# Designing a minibinder against bacterial single-stranded DNA-binding protein

Target sequence: MRKEQDNKPDFLRDINTAIMEELTAGGIKDNAAGLAGELKEVEEVTELCGLRFNGYLAKIETPRPRGTLDEVIVAFTDAAISKEEGDIAGFEIAIGSKVLVSGKVQTLKDFESGKVLVFILADFLAMVKNPMLQDDVALRGVIAHEPIYRTTPRGKRITDISVIVKNELTGNKCFIPCICWQEQADEVAGWQRGDTVELLGRYQSRQYEKVIDTDSGSREQRTAYEVSVQLINRKEQAGNEK

Starting binder sequence: MKISHEELLTLAFIASFLGEPKSWRFLAKVLNGTPTEEDIEEFLEDLRKVPEEEFQRALYYYEVSVNR

The predicted pose of the binder on its target:
């Protein structure tokens, strides 16, 4: 279809401008995640990191366009499970099911272990026959600490930021680990604690090795969970340099 | 009137970025099979009521998502 190419660049540019104005006006959703994938694990739980939570903790496998698989941690209660007419009882979410999930990106810290759970707190979960590739996160929040710029051994430039959003379970704050890449990382490295940011990205997982005993050199495979940033913008601090 | 399955799926995907539970429910219906004519008419009517700036934001997120 030749018509589609003629308008795409102008269309996207106009949309980018409108979105930036909306973000500065505070009309965009502060925290939204949507994803589709295959249910690989589900466990009934009565707590998350010491907080009372009567529901389920699940792992969903979400493919990227080029085939890499992300492991997405999802927490939900029976209230999130979609029930269509003639559809499934609340406990028929079965391993291997293809699911569509929406919710909010959250973190909880277990202060005894020091581990951080990075997960989607789902408000909607449904089984679907033919899921699309979908792993989308939109956040608006405040940079919690000075950005951390680093270069991986393979030469990838990254900047770590921690974005403050509302903790839906406690009513206080939680800190979302976000990774910016390459030219975007270079720009974000110069941003400051307290900057308001708005971003679009995906929830991702990655494997790494951690030295667990420095004396013996023992290593353990660990999984890191984070938001991989695709687009990010900053609102300048109003009326102040800092 | 006549909307193709592909067009309906595209609109449903765009609408999912509005974040409303009913938008996700309709997307699930489309992904599972053909929604009823009533479902489609209700969805389109609801979409017409969405403020333009909210729809443009959803459309922007959709475009970023599919062009990643």
């Amino acid at each position: 279809m030749r018509k589609e190419q003629d308008n795409k660049p102008d269309f996207l540019r106009d949309i980018n401008t409108a979105i930036m104005e909306e973000l500065t006006a505070g009309g965009i959703k502060d925290n939204a995640a949507g994803l589709a994938g295959e249910l690989k694990e589900v466990e009934e739980v009565t707590e998350l990191c010491g907080l009372r939570f009567n529901g389920y903790l699940a792992k969903i496998e979400t493919p990227r366009p080029r085939g890499t698989l992300d492991e997405v941690i999802v927490a939900f209660t029976d209230a999130a499970i979609s029930k269509e007419e003639g559809d499934i009882a609340g406990f028929e979410i079965a391993i291997g099911s293809k699911v569509l999930v929406s919710g909010k990106v959250q973190t909880l810290k277990d202060f005894e272990s020091g581990k951080v759970l990075v997960f989607i707190l789902a408000d909607f979960l449904a089984m679907v026959k033919n899921p699309m590739l979908q792993d989308d996160v939109a956040l608006r929040g405040v940079i919690a600490h000075e950005p951390i710029y680093r270069t991986t051994p393979r030469g990838k430039r990254i900047t770590d930021i921690s974005v403050i959003v509302k903790n839906e379970l406690t009513g206080n704050k939680c800190f979302i680990p976000c990774i910016c890449w390459q030219e975007q990382a270079d720009e974000v490295a110069g941003w400051q604690r307290g900057d308001t940011v708005e971003l679009l990205g995906r929830y991702q997982s990655r494997q790494y090795e951690k030295v667990i005993d420095t004396d013996s050199g023992s290593r353990e495979q660990r999984t890191a969970y984070e938001v991989s940033v695709q687009l990010i913008n900053r609102k300048e601090q109003a009326g102040n340099e800092k | 009137m006549k909307i193709s399955h592909e067009e309906l799926l595209t609109l449903a995907f765009i609408a999912s970025f509005l974040g409303e539970p009913k938008s996700w429910r309709f997307l699930a219906k489309v992904l599972n099979g053909t929604p009823t004519e009533e479902d489609i008419e209700e969805f389109l009517e609801d979409l017409r009521k969405v403020p333009e700036e909210e729809f443009q934001r959803a459309l922007y997120y959709y475009e970023v998502s599919v062009n990643r």

All structures and binding changes here are computed by a model that judges predicted interfaces; none is measured.

## The binder's C-terminal tip

Q: The first trial changes binder Asn67 to Gln and Arg68 to His. Asn67 has no lasting contact with the target, while Arg68 forms a salt bridge with target Asp136 and rests against Gln230. Which is predicted to bind more tightly, the variant or the starting design?

A: The starting design, which stays as the running best. The variant cannot be placed reliably on the target. Losing the salt bridge is a plausible cause, since histidine is shorter and mostly uncharged, but the two substitutions cannot be judged separately.

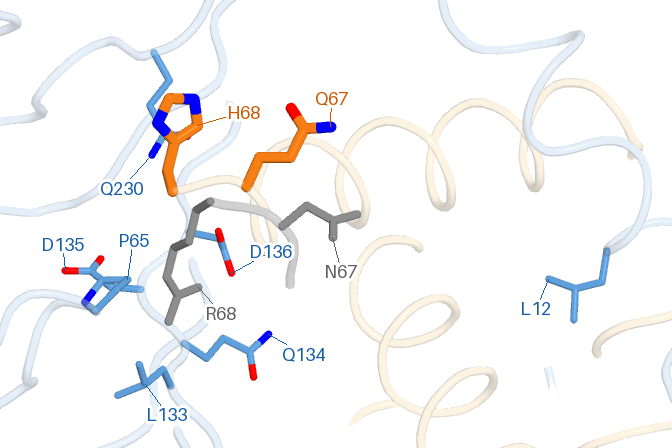
Arg68 to His and Asn67 to Gln, with old side chains in gray, new ones in orange, and target residues including Asp136 and Gln230 in blue. Dashes in these pictures mark polar contacts in a single prediction; the text follows the consensus of the predictions, so the two can differ.

Q: What consequence does Arg68 to Glu, which replaces the binder's salt-bridge partner for target Asp136, have for predicted binding?

A: Predicted binding becomes weaker, and Arg68 stays. Again no dependable pose emerges. Glutamate would bring a negative charge near the target's aspartate, probably turning attraction into repulsion.

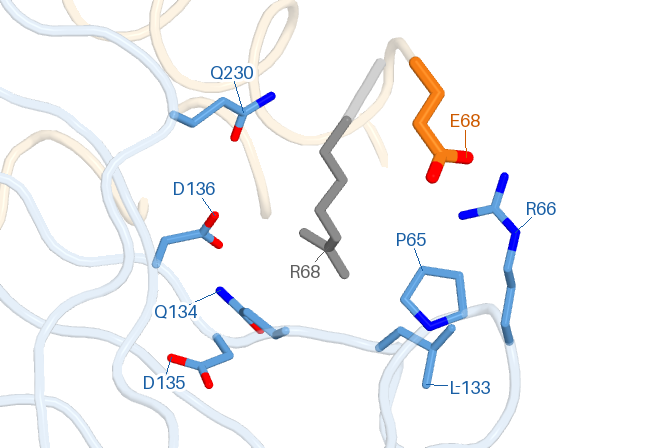
Arg68 to Glu, overlaid on the earlier design's pose, with target Asp135, Asp136 and Gln230.

## The helices facing target Glu84, Met132 and Asp136

Q: Binder Lys29, in helix 2, lies against target Glu84. Might the Lys29 to Arg variant be expected to bind more poorly?

A: No; predicted binding is similar, and the running best keeps Lys29. The pose shifts, and binder Arg29 and Arg25 both form salt bridges with target Glu84. These contacts do not explain the flat result, though salt bridges often gain little over contact with water.

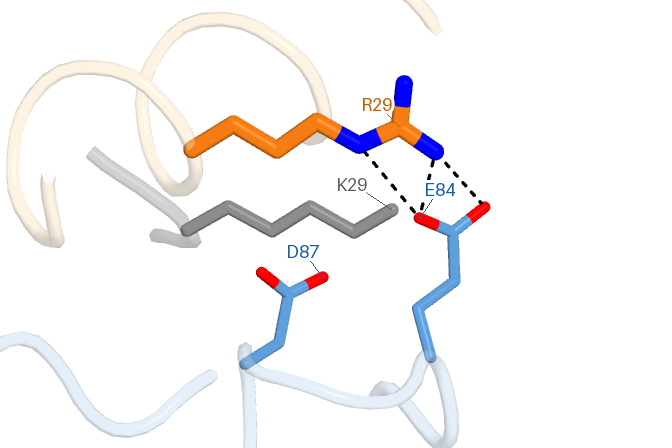
Lys29 to Arg, with target Glu84 and Asp87.

Q: This trial pairs Phe13 to His with Tyr60 to His. Binder Phe13, in helix 1, touches target Met132 and Gln134; binder Tyr60, in helix 4, touches target Ile15, Asn16, Ile19 and Leu231. Is the variant predicted to bind less well than the running best?

A: No, it is predicted to bind better and becomes the running best. His13 keeps target Met132, and His60 keeps target Leu231. In a shifted pose, binder Arg25 gains a salt bridge with target Glu84, while binder Ala28 and Tyr61 meet target Phe124 and Leu231, respectively. The smaller rings may let the helices settle more favorably, but neither substitution can be credited alone.

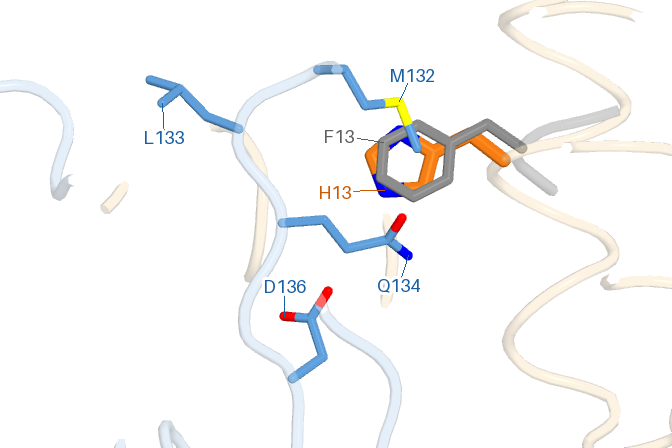
Phe13 to His, with target Met132, Gln134 and Asp136.

Q: Binder Leu9, in helix 1, only grazes target Met132. Would Leu9 to Tyr be considered an affinity-maturing substitution in the model?

A: No, it erodes predicted affinity and is dropped. Tyr9 makes fuller contact with target Met132, but the pose moves and the recently gained contacts of binder Ala28 and Tyr61 disappear. The larger ring may improve its own fit at the expense of others.

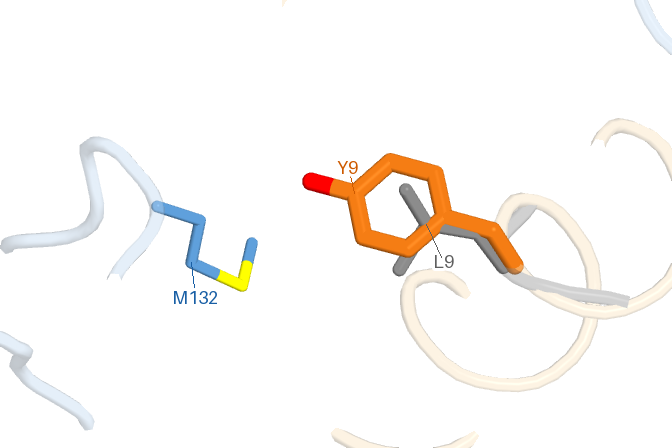
Leu9 to Tyr beside target Met132, with the old binder overlaid on the new pose.

Q: Binder Phe17, in helix 1, sits against target Asp136. Suppose Phe17 to Ile is swapped in. Would that be an upgrade for predicted binding?

A: No, it is a large predicted downgrade, so Phe17 stays. The pose shifts, and Ile17 only brushes target Asp136 and Leu200. A short side chain that branches near the backbone probably cannot cover the surface that the ring reaches.

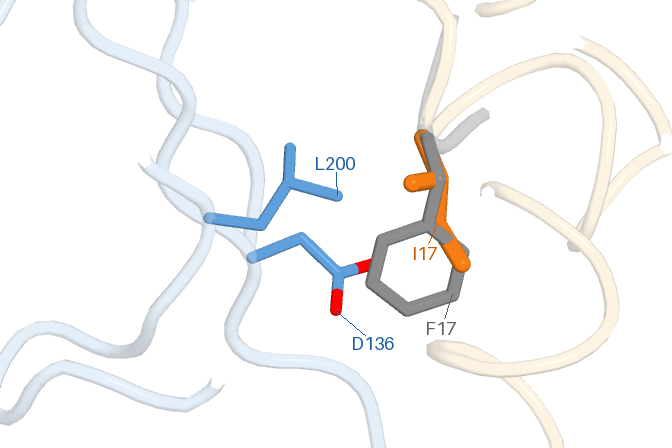
Phe17 to Ile near target Asp136 and Leu200, with the old binder overlaid on the new pose.

Q: His13 to Ser comes with Arg25 to His. Binder His13 touches target Met132; binder Arg25, in helix 2, lies against target Phe124 and forms a salt bridge with Glu84. Between this variant and the running best, which is expected to bind more tightly?

A: The running best is, and it carries on unchanged. In the altered pose, Ser13 scarcely reaches target Met132. His25 touches target Ser82 and Phe124, but holds Glu84 with a hydrogen bond in place of the salt bridge. Reduced packing, the lost charge pair, or both could be responsible.

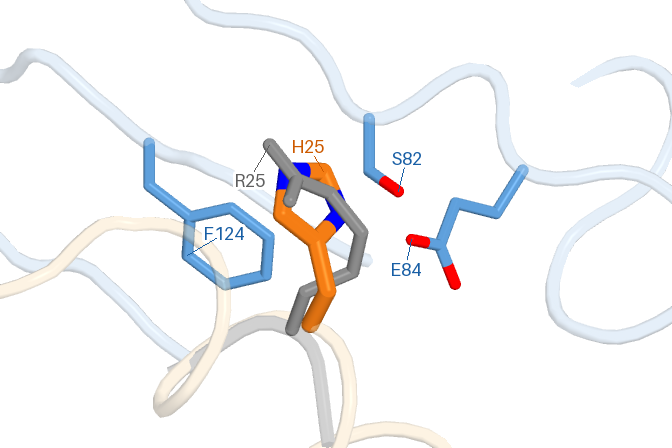
Arg25 to His, with target Ser82, Glu84 and Phe124.

## The target's strands around Leu100, Asp136 and Leu200

Q: Binder Leu27, in helix 2, contacts target Leu100 and Met132, and binder Tyr61, in helix 4, contacts target Ala138, Leu200 and Leu231. What do Leu27 to Val and Tyr61 to Met together do to predicted binding?

A: It becomes much weaker in the model, and neither is kept. No trustworthy pose is found, so the new contacts are unknown. Both substitutions remove bulk from hydrophobic contacts, which may loosen the fit at either site.

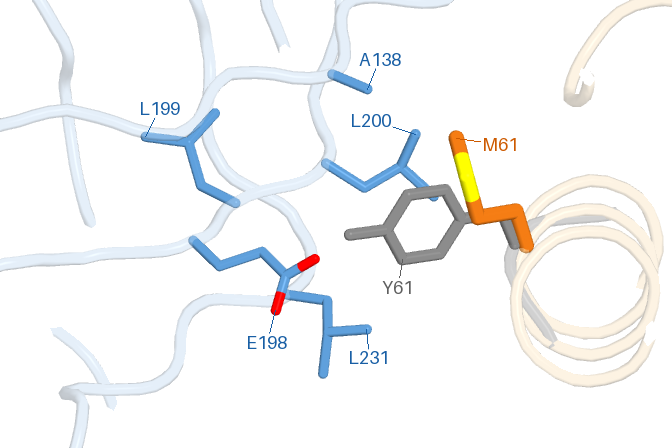
Tyr61 to Met, overlaid on the earlier design's pose, with target Ala138, Leu200 and Leu231.

Q: This trial combines His13 to Arg and Arg68 to Gln. Binder His13 touches target Met132. In the running best, Arg68 forms a salt bridge with target Asp136, hydrogen-bonds to Gln230 and the Asp135 backbone, and lies against the like-charged Arg202. Might poorer binding be expected?

A: Yes, far poorer binding is expected, and the pair is discarded. Arg13 still touches target Met132, but Gln68 merely rests on target Gln230. The pose moves, and binder Arg25 loses its salt bridge too. Losing the polar network of Arg68 is a likely cause, consistent with its earlier replacements, although Arg13 may contribute.

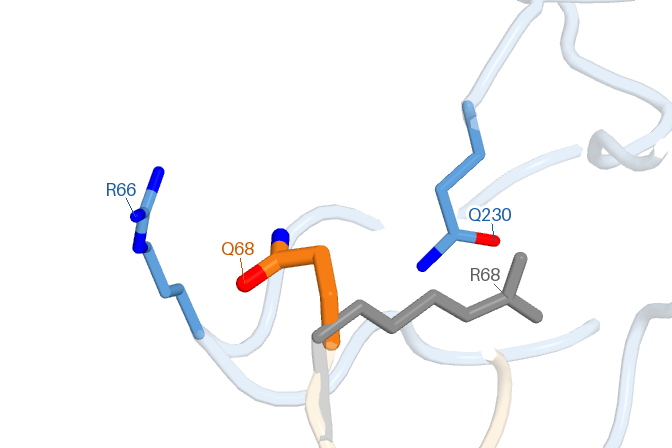
Arg68 to Gln near target Arg66 and Gln230, with the old binder overlaid on the new pose.

Q: Phe17 to Leu replaces the binder ring that lies against target Asp136. Is this variant predicted to bind less well than the running best?

A: Yes, less well in the model, so Phe17 remains. Leu17 keeps the contact with target Asp136, which may be why it costs less than isoleucine. Binder Glu20 even gains a salt bridge with target Lys29, so the contacts alone do not explain the decline; a flat ring may simply fit better.

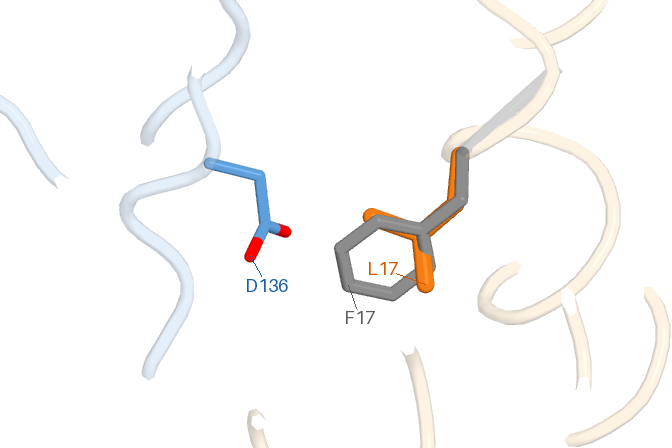
Phe17 to Leu beside target Asp136, with the old binder overlaid on the new pose.

Q: Phe17 to Leu now comes with Leu31 to Gln. Binder Phe17 touches target Asp136, while binder Leu31, in helix 2, touches target Val128 and makes a backbone hydrogen bond to Asn130. Would the pair be expected to mature affinity?

A: No, predicted affinity falls, and the running best stands. Leu17 keeps target Asp136; Gln31 keeps target Val128 and hydrogen-bonds to the Met132 backbone. Phe17 to Leu is unfavorable by itself and could account for the result, with Gln31 failing to rescue it.

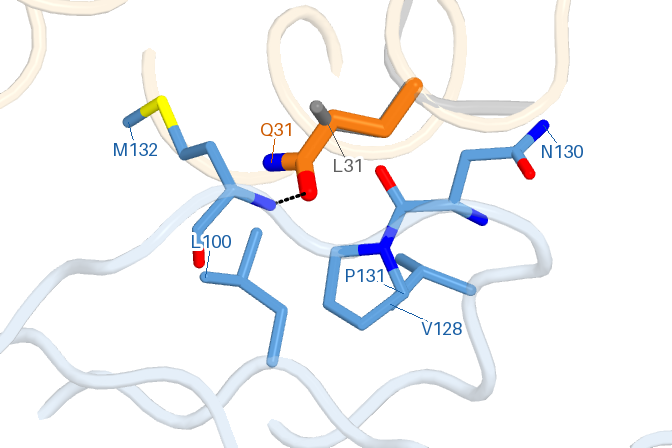
Leu31 to Gln among target Val128, Asn130 and Met132, with the old binder overlaid on the new pose.

## Helix 2 and its neighbors

Q: Binder Pro21, early in helix 2, makes only glancing contact with target Asp123. Would swapping Pro21 to Arg be an upgrade for predicted binding?

A: Yes, it is a predicted upgrade and becomes the running best. With a shift in pose, Arg21 hydrogen-bonds to the backbone of target Ala79, Ala80 and Asp123 and lies against Phe124. Arginine offers reach and hydrogen-bond donors that proline lacks, which probably outweighs the contacts lost elsewhere, including the bond from binder Ser16 to target Gln134.

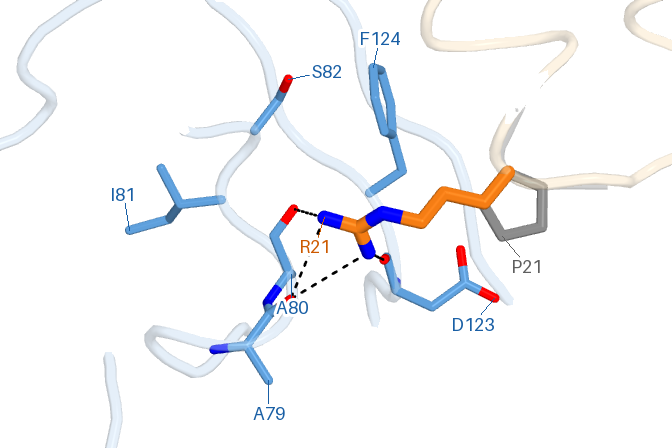
Pro21 to Arg among target Ala79, Ala80, Asp123 and Phe124, with the old binder overlaid on the new pose.

Q: Leu27 to Tyr is paired with Leu59 to Tyr. Binder Leu27 touches target Leu100 and Met132, and binder Leu59, in helix 4, touches target Ile15 and Ile19. Which is predicted to bind more tightly, the variant or the running best?

A: The variant is, and both tyrosines are carried forward. Tyr27 keeps the leucine's partners and adds a hydrogen bond to target Gln134, while Tyr59 meets target Leu12. As the pose shifts, binder His13 and Ser16 hydrogen-bond to target Asp136 and Gln134, respectively. A ring tipped with a hydroxyl seems suited to the partly hydrophobic, partly polar surface facing position 27, but either substitution could supply the gain.

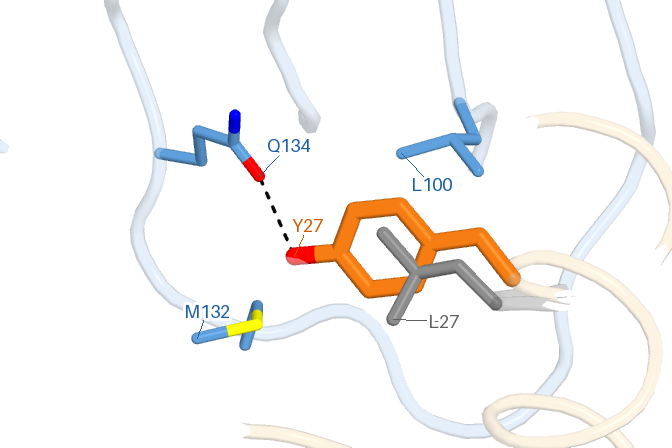
Leu27 to Tyr, with target Leu100, Met132 and Gln134.

Q: Binder Phe17 now contacts target Asp136 and Leu200, whereas binder Arg48, in helix 3, has no consistent target partner. What consequence do Phe17 to Val and Arg48 to Ile have for predicted binding?

A: Predicted binding becomes much weaker, and both are dropped. Val17 only skims target Lys29, and Ile48 finds no regular partner either. Losing the ring is the likelier cause, given the other trials at position 17, though an effect of Ile48 cannot be excluded.

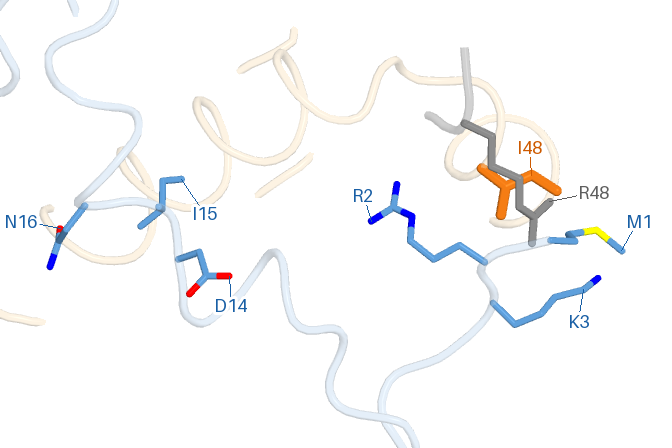
Arg48 to Ile, with target residues including Asp14, Ile15 and Asn16.

Q: Binder Trp24, in helix 2, nestles against target Gly34, Leu100, Ser102 and Phe124 and hydrogen-bonds to Ser102. Might the Trp24 to Thr variant be expected to bind more poorly?

A: Yes, much poorer binding is expected, and Trp24 stays. Thr24 still touches target Leu100, Ser102 and Phe124 but loses Gly34 and the hydrogen bond. The pose shifts, and binder His13 and Ser16 lose their hydrogen bonds as well. The broad indole ring probably seats the binder in a way threonine cannot.

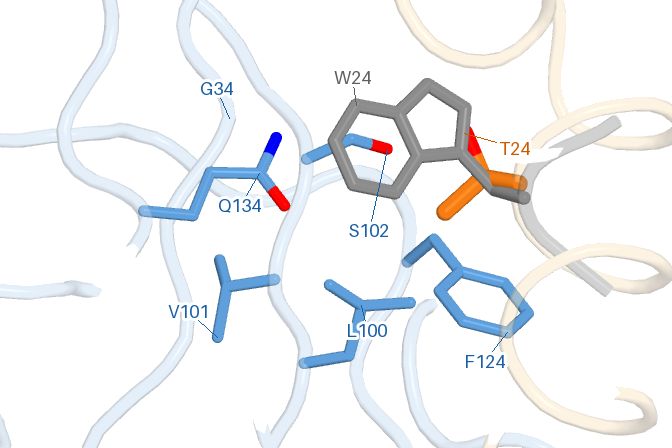
Trp24 to Thr, with target Gly34, Leu100, Ser102 and Phe124.

## What this target wants from a binder

The overall best design carries Phe13 to His, Pro21 to Arg, Leu27 to Tyr, Leu59 to Tyr and Tyr60 to His. It is predicted to bind far better than the start, and its interface is modelled with confidence.

Its sequence: MKISHEELLTLAHIASFLGERKSWRFYAKVLNGTPTEEDIEEFLEDLRKVPEEEFQRAYHYYEVSVNR

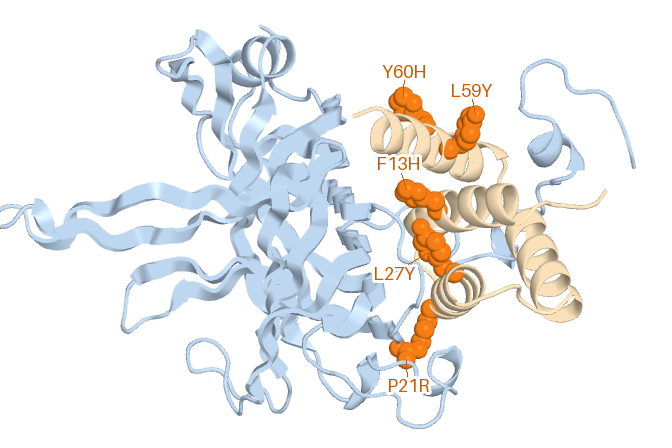
The whole final complex, with the target in pale blue, the binder in pale orange, and side chains that differ from the start as orange spheres.

The clearest preferences come from single substitutions. The predictions favor large aromatic side chains at binder positions 17 and 24: phenylalanine against target Asp136 and Leu200, and tryptophan against target Leu100, Ser102 and Phe124. They also favor arginine at binder position 21, reaching the target backbone, and at position 68, pairing with target Asp136.

Paired substitutions give less certain support to binder His13 with His60, and Tyr27 with Tyr59. They also suggest keeping binder Arg25 beside target Glu84, and binder Tyr61 on the hydrophobic patch of target Ala138, Leu200 and Leu231.

The predictions disfavor smaller, nonaromatic side chains at binder positions 17 and 24, an acidic residue at 68 (and probably a neutral one), and a bulky tyrosine at 9, where a closer local contact comes with lost packing elsewhere.